# Reading a Binder Interface One Substitution at a Time

The surface covered by this binder is a mixed one. Greasy and aromatic side chains give it a broad nonpolar face, while arginines and an acidic residue bring charge to the same area. A good partner therefore has to do two jobs at once: cover the nonpolar parts with side chains of suitable size and shape, and meet the charges with opposite ones. The surface belongs to an SRPBCC domain-containing protein from a Chloroflexia bacterium, and the binder is a small helical protein of 64 residues.

Every structure and every outcome described here was computed; nothing was measured.

Target sequence: MIHKIHGELIVDDYGMVTCRFERVLPYPAARVWRHLVDRRHLHEWLTSEPGGFIRPRAGSPVHLPTIGGAVIRGEVIDYEAERYLAIGWESADWLGGIVEWTLTPQEGETALAFQHSDERMGSSQATRTLANWHLALDMFEESLAGRPRTWNRDAWQEYFLHYVRTLPHAELQ

Starting binder sequence: MKKTKEEKYYEKLERLKERFREKAKKRPFSEKELRLLVKLDYLLWFGGKYEQSDELDEIEKLLD

Modelled complex:
């Protein structure tokens, strides 16, 4: 059995750190895309309350009130409808950088590649970032299925422990 | 002026974080240290909505 749900940490030759996930979603890319950018669903998986938004137009503002109370304020870097969204923000209370969704259609399904990249990501930030997005992507899939759930601390802690135990220490100092 | 319940909570959380750093100087962490790390890290990220003063007391016991 192959489990593709765990994220990977990629460190390039220049020290850029990337948290990457790959998921296969049993829906057409158009449906996945609409759910990703539809502000009516963001609070089901990404924000703590309604009112968050991502407008899929380069340079448009991003406003994401996160679980934990911090508000991410950023912008859309680039997009291609039904295929690609990149957003970015400067670190303040929360880790910034560039977050990307890439959707590849596969005969009624969608291959999702997700990345969060930052030059300033230390080892503890990488572990938290992987745990955060692992849970958020699980919740995205459940929201897509029409079964949104609330943030689950036990799930987050299980994911965090997984990444603490598996990440290479020397690359994250 | 009296400190709020929230201010007292975060002050205690910061003290426990510092005590953890002092005791857990070197990786790999023991199972006890991993359990403490998970709790502290969750509370640092999500404390405002999920804080529990009982949990800080339990962490304090584990650091002793």
């Amino acid at each position: 059995m192959i489990h593709k749900i765990h994220g990977e940490l990629i460190v390039d030759d220049y020290g850029m750190v990337t948290c990457r996930f790959e998921r296969v979603l049993p829906y057409p890319a158009a449906r996945v895309w609409r759910h990703l950018v539809d502000r009516r669903h963001l609070h089901e998986w990404l924000t703590s309350e309604p009112g968050g938004f991502i407008r899929p137009r380069a340079g448009s503002p991003v406003h994401l009130p996160t679980i934990g109370g911090a508000v991410i304020r950023g912008e859309v870097i680039d997009y291609e409808a039904e295929r690609y969204l990149a957003i970015g923000w400067e670190s303040a209370d929360w880790l910034g950088g560039i977050v990307e969704w890439t959707l590849t259609p596969q005969e009624g399904e969608t291959a999702l590649a997700f990345q969060h990249s930052d030059e300033r990501m230390g080892s503890s930030q990488a572990t938290r970032t992987l745990a955060n997005w692992h849970l958020a992507l699980d919740m995205f899939e459940e929201s897509l299925a029409g079964r949104p759930r609330t943030w689950n601390r036990d799930a987050w802690q299980e994911y965090f422990l997984h990444y603490v135990r598996t990440l290479p220490h020397a690359e994250l100092q | 002026m009296k400190k709020t319940k929230e201010e007292k909570y975060y002050e205690k959380l910061e003290r426990l974080k510092e005590r953890f750093r002092e005791k857990a100087k070197k990786r790999p962490f023991s199972e006890k240290e991993l359990r403490l790390l998970v709790k502290l890290d969750y509370l640092l990220w999500f404390g405002g909505k999920y804080e529990q003063s009982d949990e800080l007391d339990e962490i304090e016991k584990l650091l002793d």

In the starting model, the second helix of the binder did most of the work. Its Leu37 and Val38 lay against the target's Phe160, with Val38 also reaching Gln157 and Leu161. Further along, the binder's Tyr42 rested on the target's Arg153 and Trp156, Trp45 covered Arg128, and Phe46 sat among Ile67, Trp151 and Trp156. Charge pairs surrounded these contacts: binder Glu31 with target Arg165, binder Asp41 with target Arg128, and, from the third helix, binder Glu55 with target Arg153.

Each round below made one substitution in the parent, meaning the best design up to that point. A substitution was carried forward only if the variant was predicted to be better than its parent.

## Round 1: Phe29→Leu

With Phe29→Leu in place, binding was predicted to rise, and the substitution was carried forward. Residue 29 sat in the loop leading into the binder's second helix. Phe29 had no lasting contact with the target in the model, and neither did Leu29. The substitution exchanged an aromatic ring for a smaller, still greasy side chain, but the contacts at this position did not explain the gain. The new parent carried Leu29.

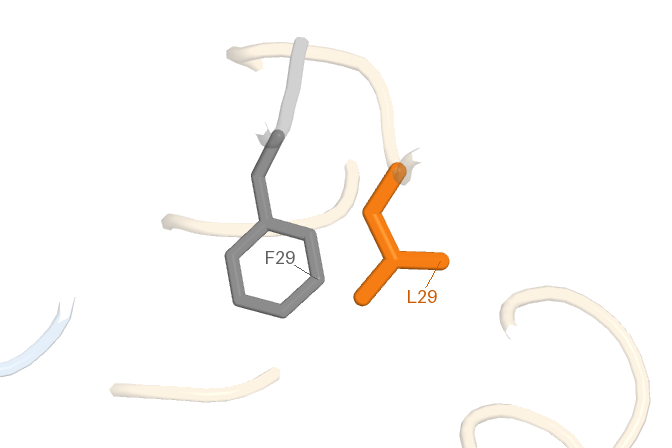
Close-up of Phe29→Leu, with the old binder laid onto the new pose and the old side chain in gray, the new one in orange; no target residue is close enough to be drawn. Each close-up shows one of several predicted models, with close polar atoms joined by dashes; the text counts only contacts that most of the models share.

## Round 2: Leu34→Trp

Leu34→Trp, when placed in the parent, was predicted to shift binding to the target unfavorably. The parent kept Leu34. This residue lay on the second helix, where it made only light contact with the target's Leu161 and Val164. Tryptophan is also largely nonpolar, but it is much bulkier than leucine, and the space here may not have suited the extra size. The variant's model was too uncertain to show where Trp34 settled, so that reason remains an inference.

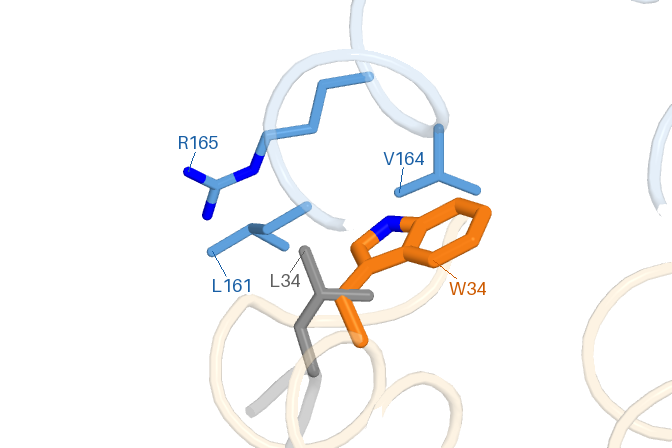
Close-up of Leu34→Trp, with the target's Leu161, Val164 and Arg165 drawn.

## Round 3: Leu34→Tyr

The interface score for Leu34→Tyr against the target was likely much worse than that of the parent, a large predicted loss. Leu34 therefore stayed. The starting point was the same as in the previous round: a leucine lightly touching the target's Leu161 and Val164. Tyrosine brought both a ring and a polar hydroxyl group to these aliphatic neighbors, a combination that probably fitted them poorly. Again, the model did not place the new side chain reliably, so its actual contacts could not be read.

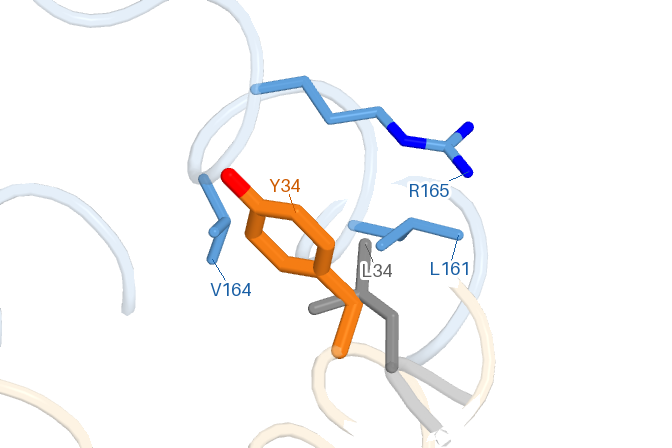
Close-up of Leu34→Tyr, with the target's Leu161, Val164 and Arg165 drawn.

## Round 4: Arg35→Phe

For the binder in complex with the target, Arg35→Phe was predicted to be an affinity-reducing change, and it was not kept. Arg35, on the second helix, had a double role in the parent. Its positive charge formed a salt bridge with the target's Glu158, and its long side chain also lay against the target's Leu161. Phenylalanine could in principle offer a nonpolar surface to Leu161, but it has no charge with which to answer Glu158. Losing that pairing is the likeliest reason for the drop, although the variant's own arrangement was not modelled with confidence.

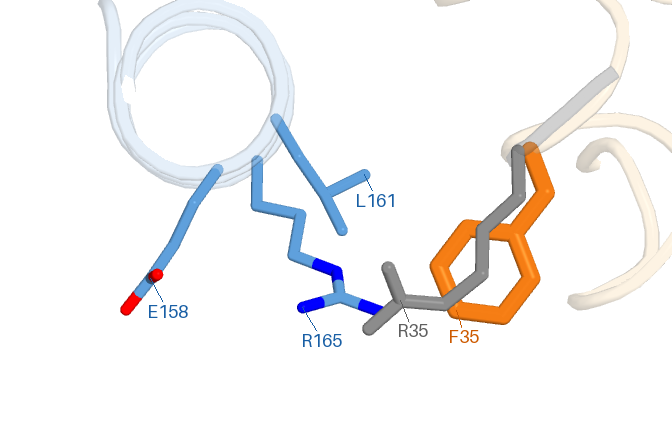
Close-up of Arg35→Phe, with the target's Glu158, Leu161 and Arg165 drawn.

## Round 5: Leu43→Asn

With Leu43→Asn in place, binding was predicted to fall sharply, and the parent was left unchanged. Leu43 sat on the second helix and had only a marginal contact with the target's Arg153. So slight a contact did not account for so large a loss. Asparagine is polar where leucine is greasy, and the damage may have been to the binder's own packing rather than to the interface. The contacts could not settle the matter, because no trustworthy pose was obtained for Asn43.

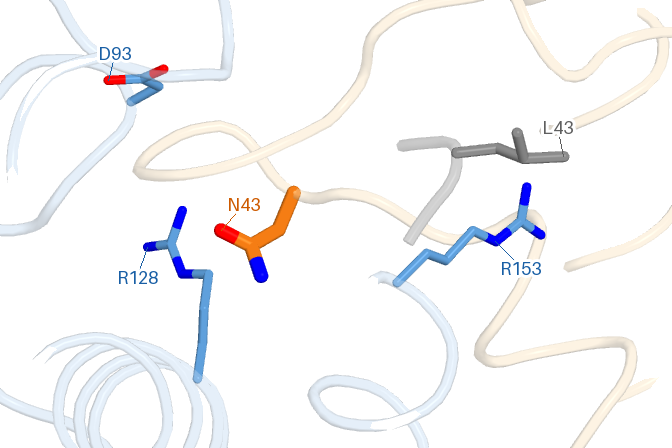
Close-up of Leu43→Asn, with the variant laid onto the earlier design's pose and the target's Asp93, Arg128 and Arg153 drawn.

## Round 6: Glu31→Arg

Glu31→Arg, when placed in the parent, was predicted to shift binding to the target strongly in the unfavorable direction. Glu31 was retained. At the start of the second helix, this glutamate formed a salt bridge with the target's Arg165. The substitution reversed the charge, setting one arginine near another. Repulsion between like charges, in place of the former attraction, is a natural explanation for the large predicted loss. The final position of Arg31 was not resolved with any certainty.

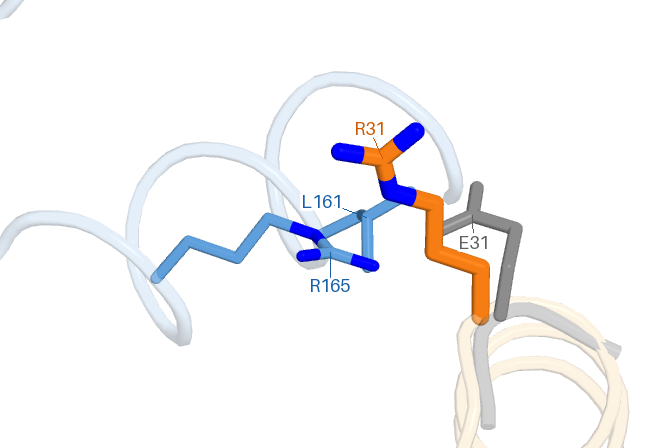
Close-up of Glu31→Arg, with the variant laid onto the earlier design's pose and the target's Leu161 and Arg165 drawn.

## Round 7: Glu55→Asp

The interface score for Glu55→Asp against the target was likely far worse than that of the parent, so Glu55 stayed. This residue lay on the third helix and made a salt bridge with the target's Arg153. Aspartate carries the same negative charge on a side chain one carbon shorter. If charge alone were enough, little should have changed; the large predicted loss suggests that the reach of glutamate mattered too. The model of the variant was not dependable enough to confirm that the salt bridge had broken.

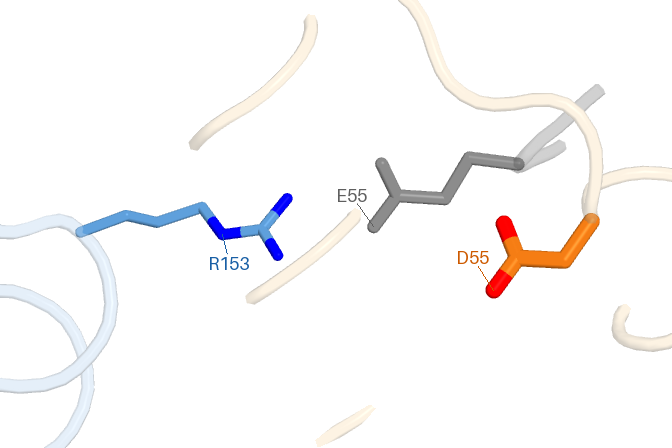
Close-up of Glu55→Asp, with the target's Arg153 drawn.

## Round 8: Leu34→Asp

For the binder in complex with the target, Leu34→Asp was predicted to be a strongly affinity-reducing change. The parent still carried Leu34, lightly touching the target's Leu161 and Val164. Aspartate is small and charged, and aliphatic side chains like these offer a charge no favorable partner. That mismatch probably contributed to the large loss, though the new side chain had no reliable modelled position.

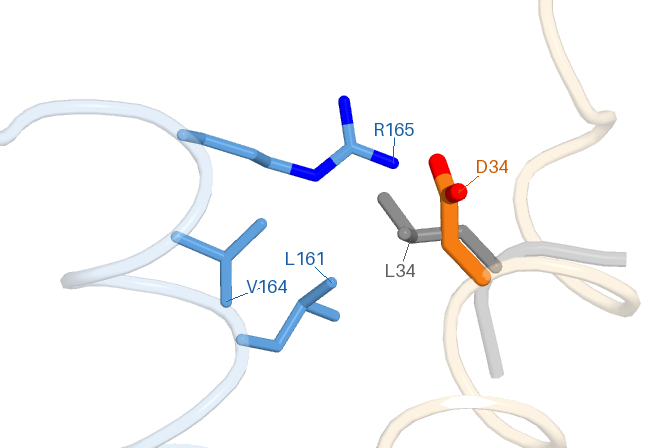
Close-up of Leu34→Asp, with the variant laid onto the earlier design's pose and the target's Leu161, Val164 and Arg165 drawn.

## Round 9: Lys49→His

With Lys49→His in place, binding was predicted to stay about level, and the parent was not replaced. Lys49 belonged to the loop after the second helix and only grazed the target's Ile67. His49 made no lasting contact at all. Since there was little interaction to lose, a neutral result was unsurprising.

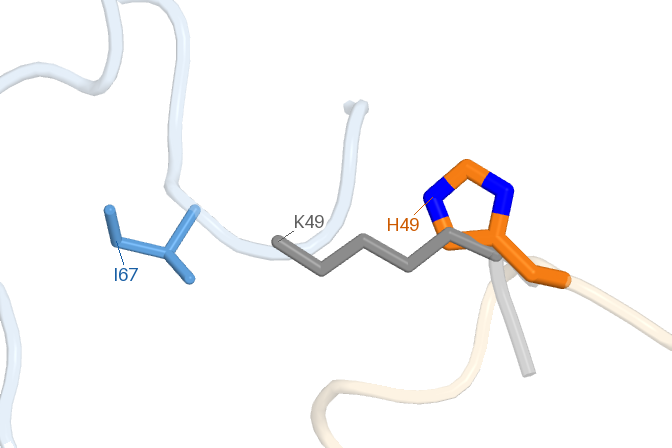
Close-up of Lys49→His, with the target's Ile67 drawn.

## Round 10: Asp41→Gln

Asp41→Gln, when placed in the parent, was predicted to shift binding to the target favorably. It was carried forward alongside Leu29. In the parent's model, Asp41 on the second helix rested against the target's Phe160; the salt bridge with Arg128 seen in the starting model was not among its contacts. Gln41 kept the contact with Phe160 and added a hydrogen bond from its side chain to the backbone of the target's Gln173. A longer, uncharged side chain that can still hydrogen-bond seems to have suited this spot better than a negative charge.

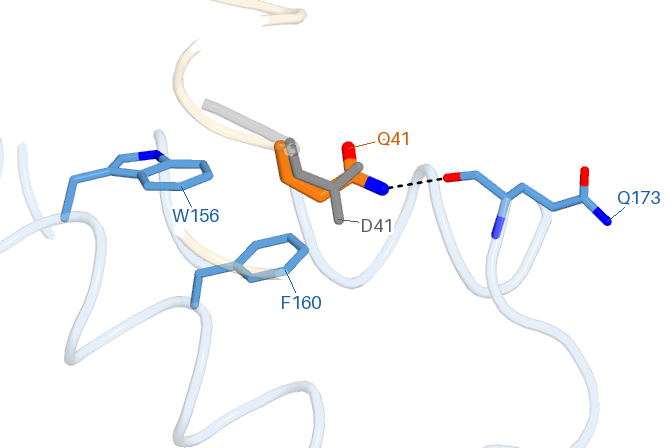
Close-up of Asp41→Gln, with the target's Trp156, Phe160 and Gln173 drawn.

## Round 11: Glu31→Asp

The interface score for Glu31→Asp against the target was likely about equal to that of the parent, so Glu31 remained. The shorter aspartate kept the salt bridge with the target's Arg165. Set beside the charge reversal in Round 6, this suggests that a negative charge was the main requirement at position 31, with side-chain length less critical than it appeared at position 55.

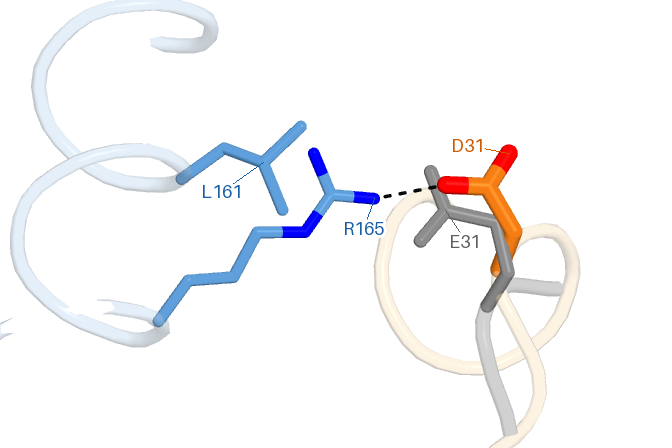
Close-up of Glu31→Asp, with the target's Leu161 and Arg165 drawn.

## Round 12: Leu40→Tyr

For the binder in complex with the target, Leu40→Tyr was predicted to be an affinity-enhancing change, and it joined Leu29 and Gln41 in the new parent. Residue 40 lay on the second helix, yet neither the old leucine nor the new tyrosine had a stable contact with the target in this round's models. Tyrosine added a ring and a hydroxyl group, but the contacts did not show how either one helped.

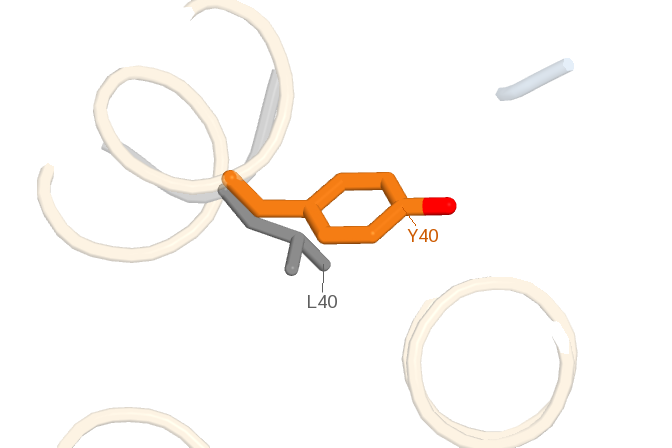
Close-up of Leu40→Tyr; no target residue is close enough to be drawn.

## Round 13: Glu55→Ala

With Glu55→Ala in place, binding was predicted to fall steeply, and Glu55 was kept. Alanine removed both the charge and most of the side chain, and the salt bridge with the target's Arg153 disappeared from the model. Here the lost contact was visible and fitted the large loss. Together with Round 7, it points to a position that needed a negative charge at glutamate's length.

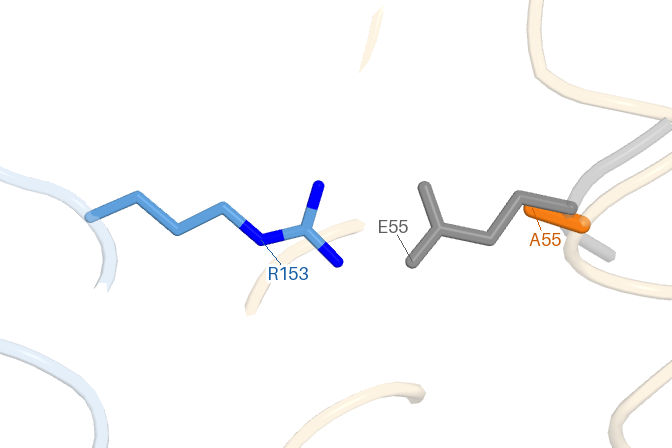
Close-up of Glu55→Ala, with the target's Arg153 drawn.

## Round 14: Leu37→Phe

Leu37→Phe, when placed in the parent, was predicted to shift binding to the target favorably, and it was carried forward. Leu37, on the second helix, had been resting against the target's Leu172 alone. Phe37 touched Leu172 along with Phe160, Val164, His169 and Glu171. Elsewhere, the binder's Gln41 gained a hydrogen bond to the target's Glu171, while the binder's Phe20 lost its contact with Leu172. The larger aromatic side chain probably helped by covering more of this mostly nonpolar patch, a gain that appeared to outweigh the contact lost by Phe20.

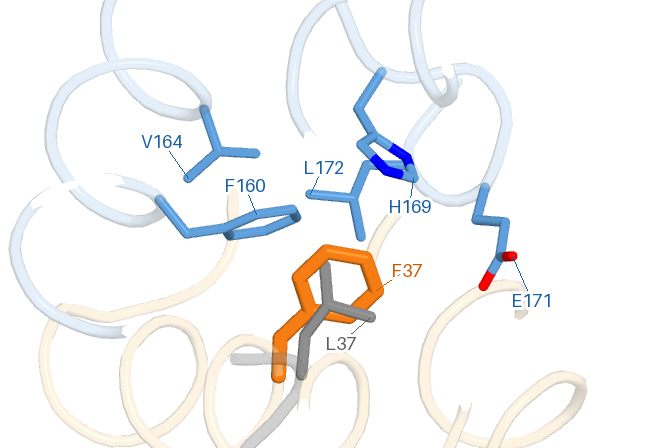
Close-up of Leu37→Phe, with the target's Phe160, Val164, His169, Glu171 and Leu172 drawn.

## Round 15: Tyr50→Pro

The interface score for Tyr50→Pro against the target was likely about equal to that of the parent, which was left as it was. Residue 50 sat in the loop between the second and third helices. Neither tyrosine nor proline made a lasting contact with the target, which is consistent with the neutral result.

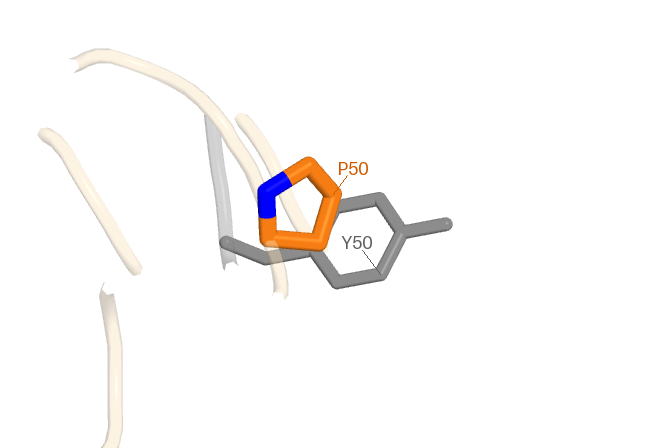
Close-up of Tyr50→Pro; no target residue is close enough to be drawn.

## Round 16: Leu34→Phe

For the binder in complex with the target, Leu34→Phe was predicted to be an affinity-reducing change, so Leu34 stayed once more. By now the parent's Leu34 lay firmly against the target's Leu161 and Val164, and Phe34 touched the same residues. The variant even eased a close approach between the binder's Arg35 and the target's Arg165, which carry like charges. The contacts therefore did not explain the loss; the bulk of the ring may have been a poorer fit.

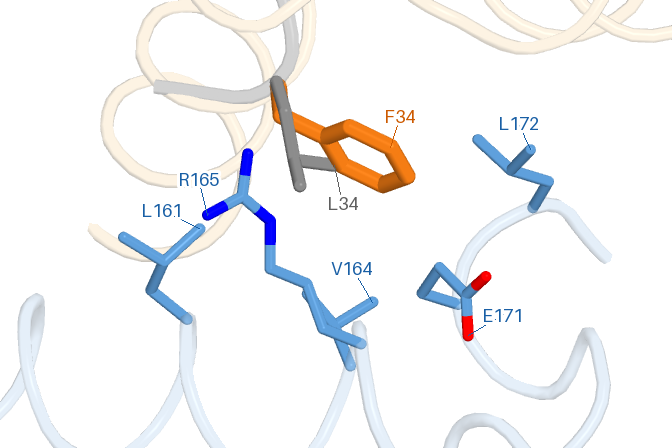
Close-up of Leu34→Phe, with the target's Leu161, Val164, Arg165, Glu171 and Leu172 drawn.

## The final design

The overall best was the parent that emerged from Round 14, carrying Phe29→Leu + Leu37→Phe + Leu40→Tyr + Asp41→Gln. It was predicted to bind far better than the starting binder, and its interface was modelled with confidence.

Final binder sequence: MKKTKEEKYYEKLERLKERFREKAKKRPLSEKELRLFVKYQYLLWFGGKYEQSDELDEIEKLLD

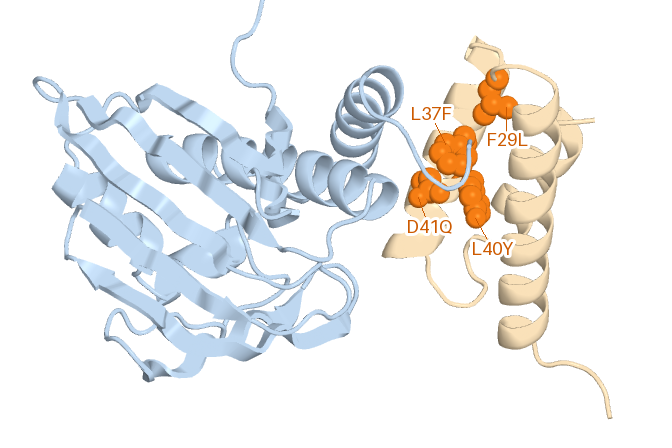
The whole final complex, with the target in pale blue, the binder in pale orange, and the side chains that differ from the start shown as orange spheres.

## What this target wants from a binder

The predictions favor a second helix that puts a greasy face against the target and places charges at chosen points around it. Position 37 favored a large aromatic side chain: phenylalanine spread across Phe160, Val164 and Leu172. Position 34, nearby, favored leucine. Tryptophan, tyrosine, phenylalanine and aspartate were all predicted to be worse there, so neither added bulk nor charge is advisable.

Charges need the right sign and sometimes the right length. Position 31 favored a negative side chain facing the target's Arg165; glutamate and aspartate were about equal, while arginine was heavily penalized. Position 55 favored glutamate itself opposite Arg153, since both aspartate and alanine brought large predicted losses. Position 35 favored arginine over phenylalanine, probably for its pairing with Glu158.

Position 41 favored glutamine over aspartate, consistent with a spot that rewards hydrogen bonding more than negative charge. In the final model, Gln41 and Tyr40 both formed hydrogen bonds to the target's Glu171.

Some lessons are less certain. Leu29 and Tyr40 were favored without a contact in their own rounds to explain why, and Leu43 seemed important despite hardly meeting the target. Positions 49 and 50 tolerated the substitutions made there, and offered little to gain from them. Val38, Tyr42, Trp45 and Phe46 also lined the final interface, but they were never varied, so their importance is suggested only by their contacts.